# Fitting a helical minibinder to an A/B barrel sheet

A phenylalanine sits among the valines of a β-sheet in our target, a stress-response A/B barrel domain-containing protein from Actinomycetes. An 88-residue minibinder lays its second and third helices across that sheet. All the structures and effects described here are computed predictions, not measurements.

Target: MSDDEGTSMSGVTHVVLVQWQDGVDRSAEADALSQEHLPRIEGVRSVVSGPSVSTEGLEAEFDWMLVVRFRDRAALAGYLPHPEHRPVADFIGAGNERVVVFDVDEHVDDDVDEDVDEDSRAGTGTPGS

Starting binder: GEEEEAAELAALGLTEEQAEEQIEVFKIIIRAIRRRVRFLKKQGGDPDELQLLKAIMKAIRRFFRRRNPRMAEFEENFSDEAIDRFFQ

This is the structural model for those sequences.
Amino acid sequence: MSDDEGTSMSGVTHVVLVQWQDGVDRSAEADALSQEHLPRIEGVRSVVSGPSVSTEGLEAEFDWMLVVRFRDRAALAGYLPHPEHRPVADFIGAGNERVVVFDVDEHVDDDVDEDVDEDSRAGTGTPGS
Amino acid sequence: GEEEEAAELAALGLTEEQAEEQIEVFKIIIRAIRRRVRFLKKQGGDPDELQLLKAIMKAIRRFFRRRNPRMAEFEENFSDEAIDRFFQ
């Protein structure tokens, strides 16, 4: 009971933010590909995507966001190399200026735990979707 | 009332359940970012990562606010100014 490894029901939220190259808005195609392909992948619970226009102008600007919820960490690991993920990943890879990706464990105690925070590191060097 | 809110949700293609799910997702993401910020501050804080997390938090707020009228309930506690204060 106190062993958290005994519960394999911890969901994961995968967040992708994209800035498109050359100011060319690719969000409609990214939405279409995401909504067509990603729900087919085993362990995907939901797919929400759309434009994410920043009003700040001078900081990291993002044009589009994708939020995918997974049953567990194993589902996320299977999603990344999955053939249905490929058209989405290829489209984003071809059109992005910048991509930020991070993952969040949904089943987390309110207490701050350094182990939980270690895999939440956000950065511009880890593209994905 | 409830009828006006249901009409707003339907115009956006949302059911009541979908709107509540999005709020739950929003809260999960924001809680995780706040936890990361607190962790980074304890480690001496990388200013570039903190600035990026701040931008991400604002982007997430705008993303969900645009798509879910129930996000208006969180405007006071999640304005750009409130986010800025959290990162100070």
């Amino acid at each position: 009971m106190s062993d958290d490894e005994g519960t394999s029901m911890s969901g994961v939220t995968h967040v992708v933010l994209v800035q498109w190259q050359d100011g060319v808005d690719r969000s409609a195609e990214a939405d279409a590909l995401s909504q067509e392909h990603l729900p087919r992948i085993e362990g995907v619970r939901s797919v929400v995507s759309g434009p994410s226009v920043s009003t700040e102008g001078l900081e990291a600007e993002f044009d589009w966001m994708l939020v995918v919820r997974f049953r567990d960490r194993a589902a996320l690991a299977g999603y990344l190399p999955h053939p249905e993920h490929r058209p989405v990943a290829d489209f984003i890879g071809a059109g992005n200026e910048r991509v930020v990706v991070f993952d969040v464990d949904e089943h987390v105690d309110d207490d701050v735990d350094e182990d939980v925070d270690e895999d939440s590191r956000a950065g511009t060097g880890t593209p994905g979707s | 009332g409830e009828e006006e809110e249901a009409a707003e949700l339907a115009a956006l293609g949302l059911t009541e359940e979908q709107a509540e799910e999005q709020i739950e997702v929003f809260k999960i993401i924001i809680r995780a970012i706040r936890r990361r910020v607190r962790f980074l501050k304890k480690q001496g804080g990388d200013p570039d990562e903190l600035q990026l997390l701040k931008a991400i938090m604002k982007a997430i707020r705008r993303f969900f606010r645009r798509r879910n009228p129930r996000m208006a309930e969180f405007e006071e506690n999640f304005s750009d100014e409130a986010i800025d204060r959290f990162f100070q």

The binder's I29, I33 and I56 gather around that phenylalanine, target F102. Nearby, binder F63 covers target V48, S49, G50, M65 and V67, while binder E21 forms a salt bridge with target R69. Each mutant alters the running best binder, initially this one.

## V25→T

V25→T is predicted to be favorable. This helix 2 position rests against target R69 before and after, while a salt bridge from binder K58 to target E56 disappears. Threonine keeps valine's shape but adds a hydroxyl, which plausibly suits a charged neighbor. The mutant becomes the running best.

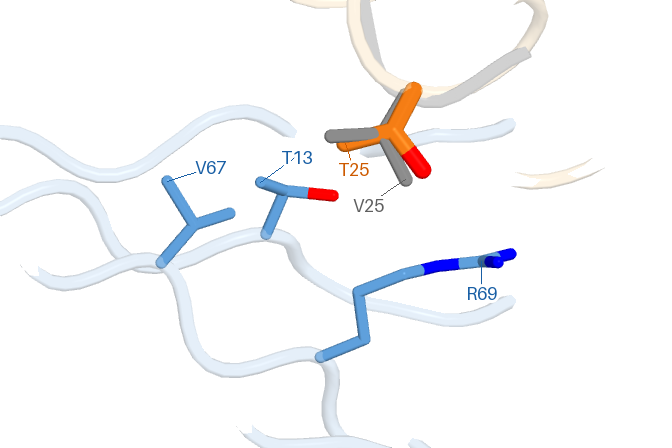
V25→T near target T13, V67 and R69, with the old side chain overlaid in gray, the new one in orange and target residues in blue. Dashes in these pictures mark polar contacts in a single prediction; some don't hold up in repeat predictions, and the text doesn't count them.

## I60→L

With I60→L, predicted binding appears unaffected. Both isomers lean from helix 3 onto target M65, a flexible residue that may accommodate either branching pattern. I60 stays.

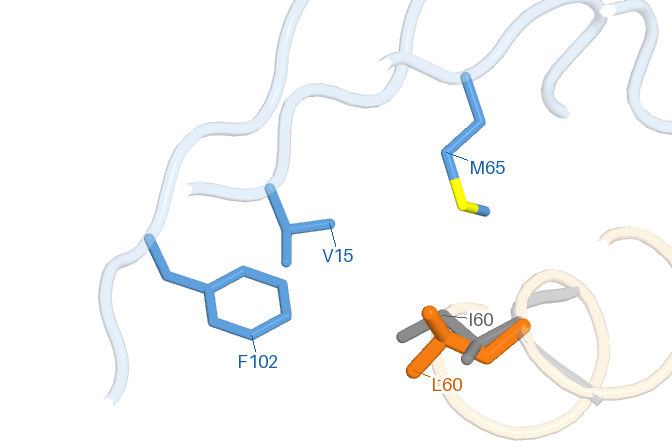
I60→L with target V15, M65 and F102.

## R67→S

In simulations, the R67→S mutant is predicted to bind far less favorably than the running best. R67, on helix 3, only grazes target V48, S49 and G50, yet with serine the binder has no reliable placement. Such light contact doesn't explain so large an effect. R67 stays.

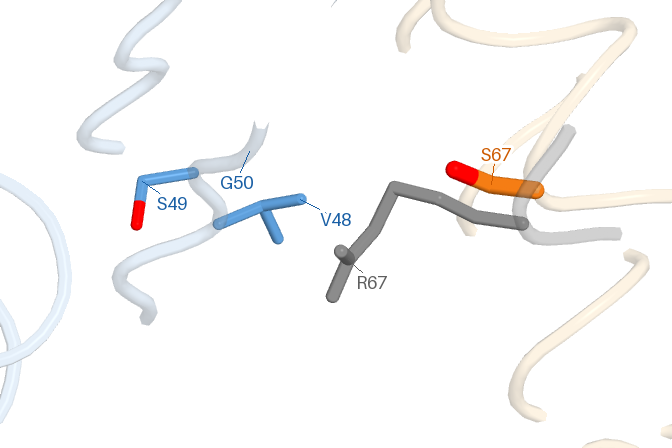
R67→S with target V48, S49 and G50.

## R35→W/R67→Y

Predicted binding by R35→W/R67→Y trails far behind the running best. R35, on helix 2, brushes target V108 and R67 skims the target's V48–G50 stretch; with aromatics in their place, the docking becomes uncertain. Losing R67 again may be enough, though the tryptophan could contribute. Both arginines stay.

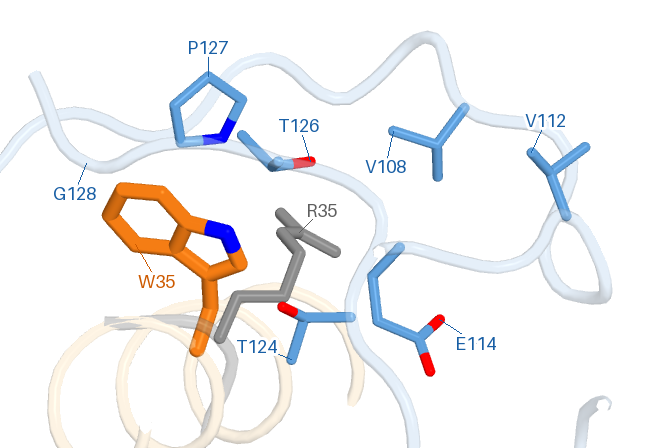
R35→W with target V108, V112, E114, T124, T126, P127 and G128.

## R38→M/F64→L

The model says R38→M/F64→L greatly weakens the interface. R38, on helix 2, forms a salt bridge with target D115, and F64, on helix 3, lightly touches target V67. The mutant settles into no dependable position. Methionine cannot pair charges and leucine is smaller than phenylalanine, but their effects can't be separated. Neither is kept.

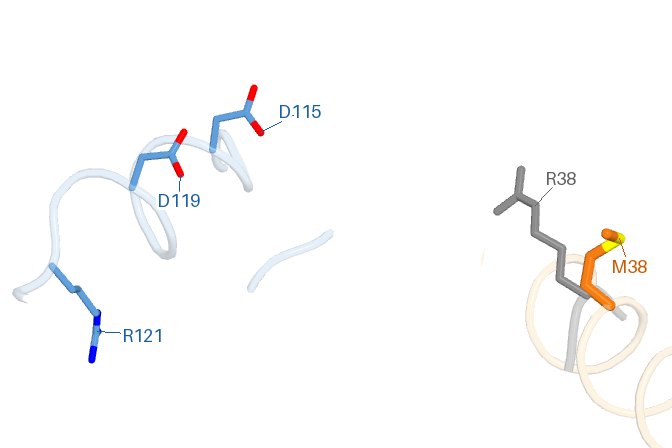
R38→M with target D115, D119 and R121.

## I60→T/E81→A

I60→T/E81→A comes out strongly favorable in the prediction. Threonine retains isoleucine's contact with target M65, while position 81, on helix 5, has no consistent partner either way. A smaller side chain might seat helix 3 more comfortably, or removing a glutamate might ease repulsion from this acidic target. The pair joins the running best.

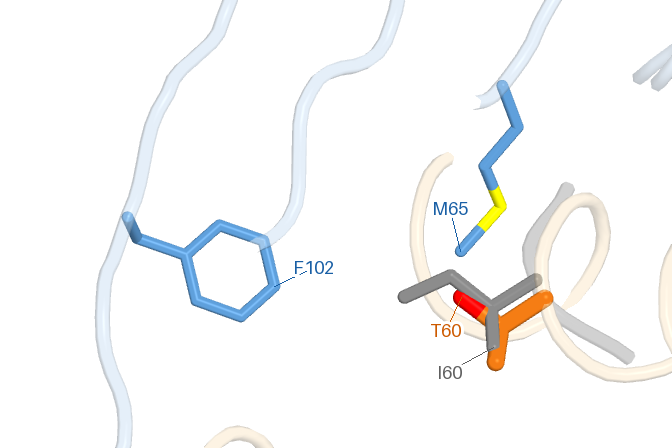
I60→T with target M65 and F102.

## T60→I/E73→K

With T60→I/E73→K, predicted binding appears sharply diminished. Position 60 still meets target M65, and position 73, on helix 4, makes no lasting contact. Restoring isoleucine while keeping A81 hints that threonine matters, although the charge reversal at 73 clouds that inference. T60 and E73 stay.

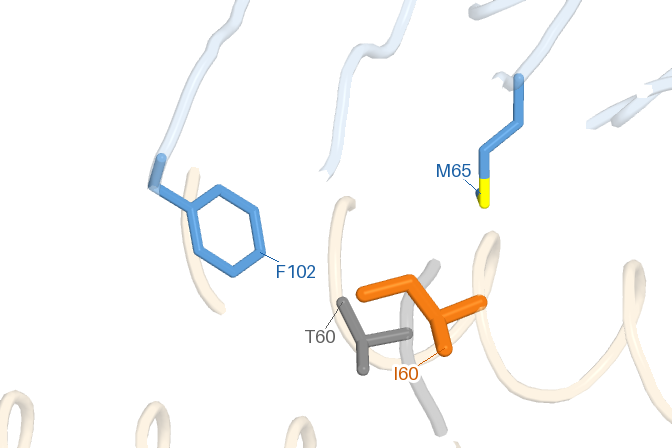
T60→I with target M65 and F102.

## L52→D

The L52→D mutant is predicted to bind less favorably than the running best. L52, on helix 3, nestles against target F62 and V100. Aspartate trades those contacts for a salt bridge with target R98, and the binder shifts, bringing its I33 against target F102. The new contacts apparently don't repay the lost hydrophobic packing, so L52 stays.

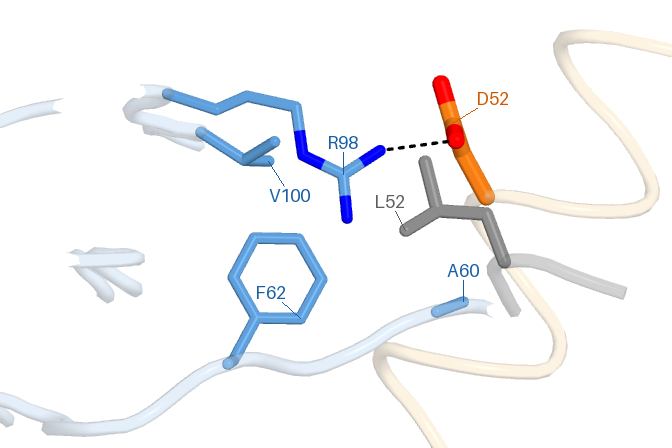
L52→D with target A60, F62, R98 and V100.

## F78→L

Predicted binding by F78→L resembles that of the running best. The helix 4 phenylalanine rests on target V116, and the shorter leucine loses that contact, which therefore seems dispensable. With no gain, F78 stays.

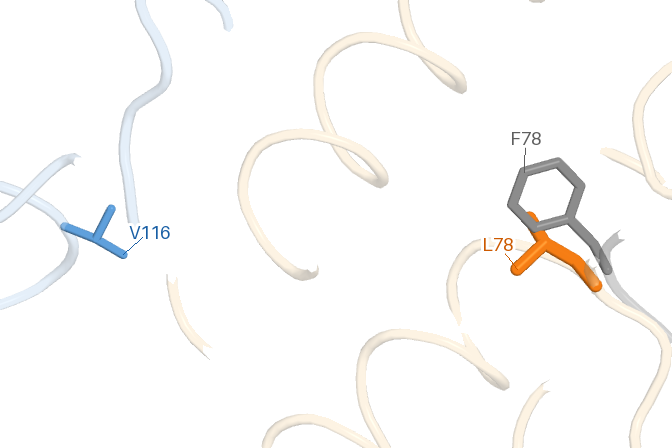
F78→L with target V116.

## L52→I

The model says L52→I weakens the interface. Isoleucine loses leucine's contact with target F62 and only just reaches target V100. The two are equally large and similarly greasy, so shape probably matters: leucine branches farther from the backbone. L52 stays.

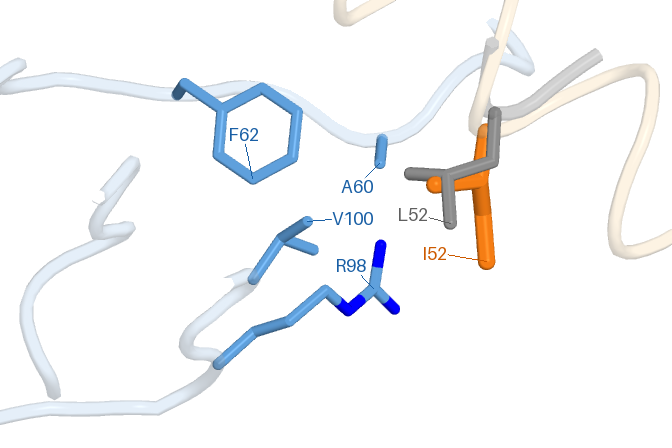
L52→I with target A60, F62, R98 and V100.

## I30→M/A55→L

I30→M/A55→L is computed to be unfavorable. Position 30, on helix 2, engages the target in neither form. On helix 3, leucine turns A55's faint contact with target A60 into a fuller one, but binder I56 loses touch with target F62. The bulk may displace its neighbor, though M30 could also be responsible. Both mutations are dropped.

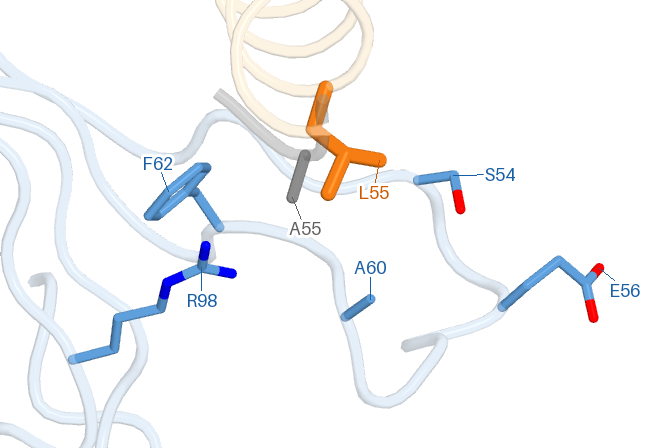
A55→L with target S54, E56, A60, F62 and R98.

## L52→A

With L52→A, modelled binding appears greatly diminished. Alanine gives up the contacts with target F62 and V100 and finds no replacement. Together with aspartate and isoleucine, it suggests this spot needs both leucine's reach and its hydrophobicity. L52 stays.

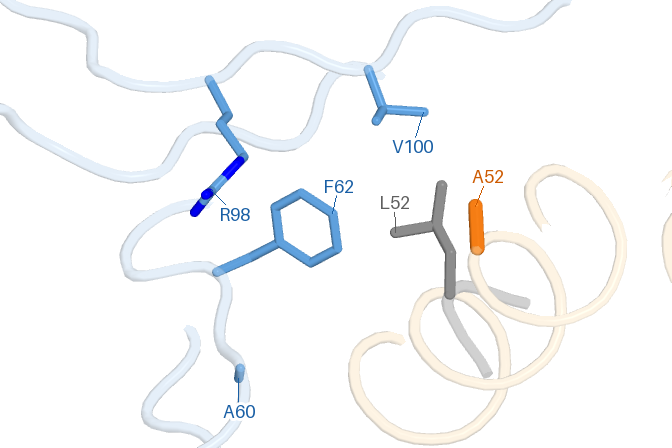
L52→A with target A60, F62, R98 and V100.

## F74→Y/F78→Y

In simulations, F74→Y/F78→Y is predicted to bind about as favorably as the running best. Position 74, also on helix 4, has no regular target partner with either ring, and Y78 loses the contact with target V116, again at no evident cost. Both phenylalanines stay.

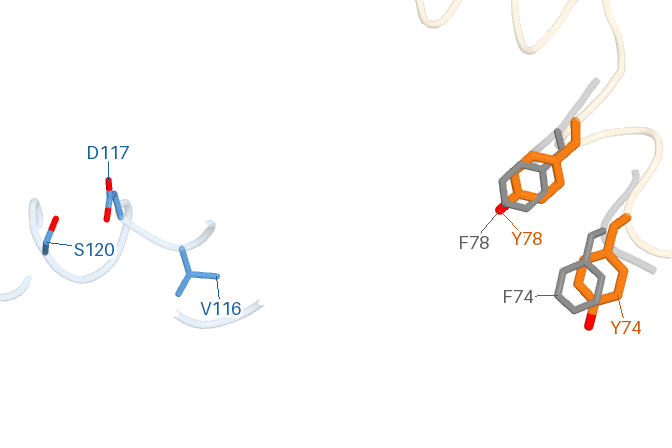
F74→Y/F78→Y with target V116, D117 and S120.

## T25→H/F74→Y

Predicted binding by T25→H/F74→Y falls far short of the running best. In this complex T25 both touches and hydrogen-bonds to target R69, and histidine does the same, while position 74 remains uninvolved. Because Y74 is tolerated in the previous mutant, suspicion falls on histidine's bulkier ring, though the contacts don't explain the drop. Neither is kept.

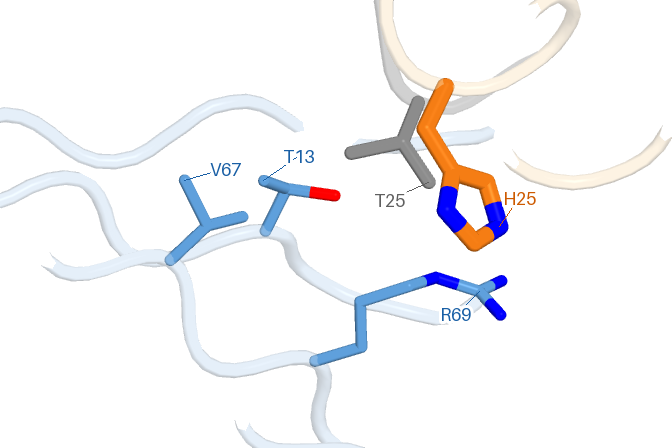
T25→H with target T13, V67 and R69.

## I23→V/A32→F

The model says I23→V/A32→F strengthens the interface. Both lie on helix 2, where position 23 has no stable target contact. A32 meets only target V104, whereas phenylalanine also reaches target F102. Elsewhere, binder R66 settles against target P51, and binder I56 leaves target F62. Fuller coverage of the hydrophobic sheet is the likely benefit, though F32 isn't tested alone. Both enter the running best.

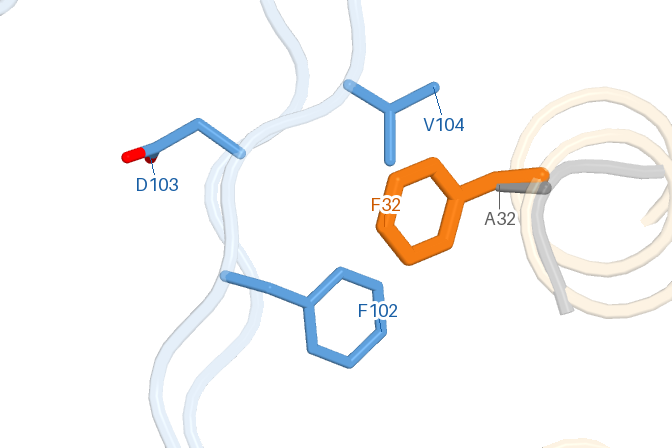
A32→F with target F102, D103 and V104.

## E21→R/R35→L

E21→R/R35→L is predicted to be strongly unfavorable. E21, on helix 2, lies along target R69 and pairs with its charge; arginine hardly reaches it. R35 has no firm partner in this complex, whereas L35 finds target V112. Binder I56 regains target F62, and binder R66 loses target P51. Repulsion between R21 and target R69 is a plausible cause, but L35 may share the blame. Both are dropped.

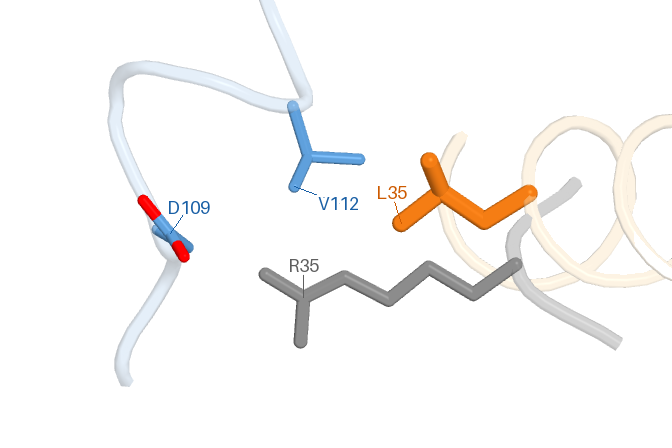
R35→L with target D109 and V112.

## I29→T

With I29→T, predicted binding appears diminished. Isoleucine reaches from helix 2 to target T13, V15 and F102, while threonine keeps only F102. Binder T25 also loses its packing against target R69. Binder R38 gains a salt bridge with target E118, and binder I56 picks up target F62 and V100, but these apparently can't offset a smaller, more polar residue on the sheet. I29 stays.

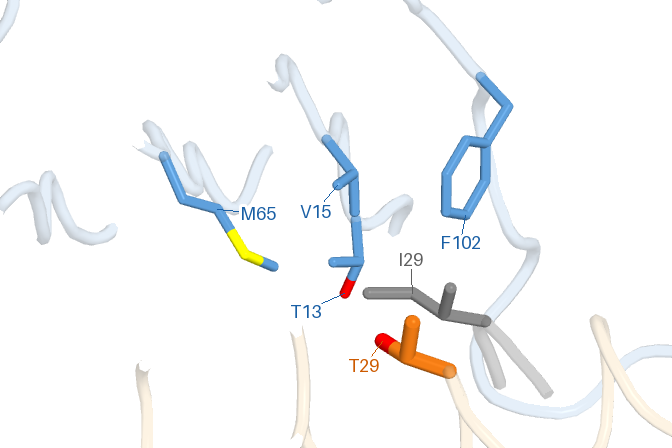
I29→T with target T13, V15, M65 and F102.

## E21→D/R66→S

The E21→D/R66→S mutant is computed to bind about as favorably as the running best. Aspartate swaps the packing and salt bridge with target R69 for a hydrogen bond involving the backbone. On helix 3, S66 gives up target P51 and skims target V53, while binder I56 regains target F62. Unless these changes compensate for one another, neither long side chain seems essential. The running best stands.

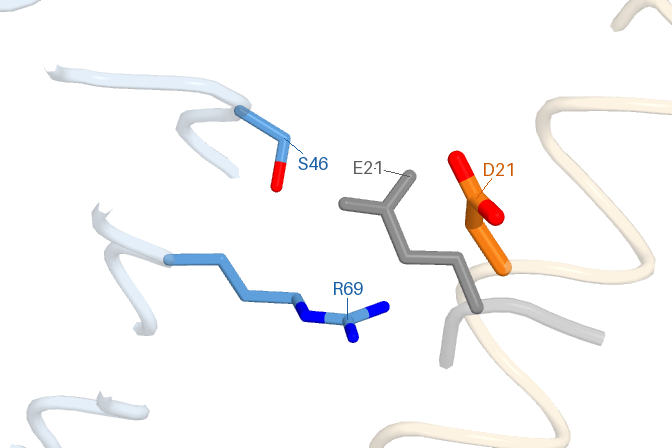
E21→D with target S46 and R69.

## The resulting binder

The best design overall is the I23→V/A32→F mutant, which also carries V25→T and I60→T/E81→A. It is predicted to bind far better than the start, with a confidently modelled interface.

Final binder: GEEEEAAELAALGLTEEQAEEQVETFKIIIRFIRRRVRFLKKQGGDPDELQLLKAIMKATRRFFRRRNPRMAEFEENFSDAAIDRFFQ

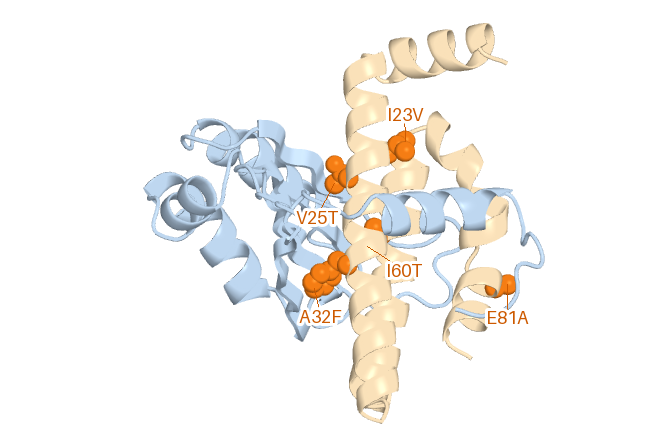
The final complex, with the target in pale blue, the binder in pale orange and side chains that differ from the start as orange spheres.

## What this target wants

The predictions favor hydrophobic side chains shaped to the sheet. Binder I29 spans target T13, V15 and F102, and L52 fits target F62 and V100 better than any replacement tried. An aromatic at binder position 32 appears useful over target F102 and V104. Binder I28, I56 and F63 extend this surface, though they go untested.

Beside target R69 and M65, the predictions lean toward compact threonines at binder positions 25 and 60, with the evidence for T60 coming only from paired mutations. An acidic residue suits binder position 21, even without a salt bridge. R67 is worth keeping despite its light contact, whereas F78's contact seems optional.

Avoid shrinking binder I29 or L52, or trading L52's packing for a charge pair. More tentatively, the predictions discourage a positive charge at binder position 21, added bulk at 25 or 55, and replacing R38 and F64 together.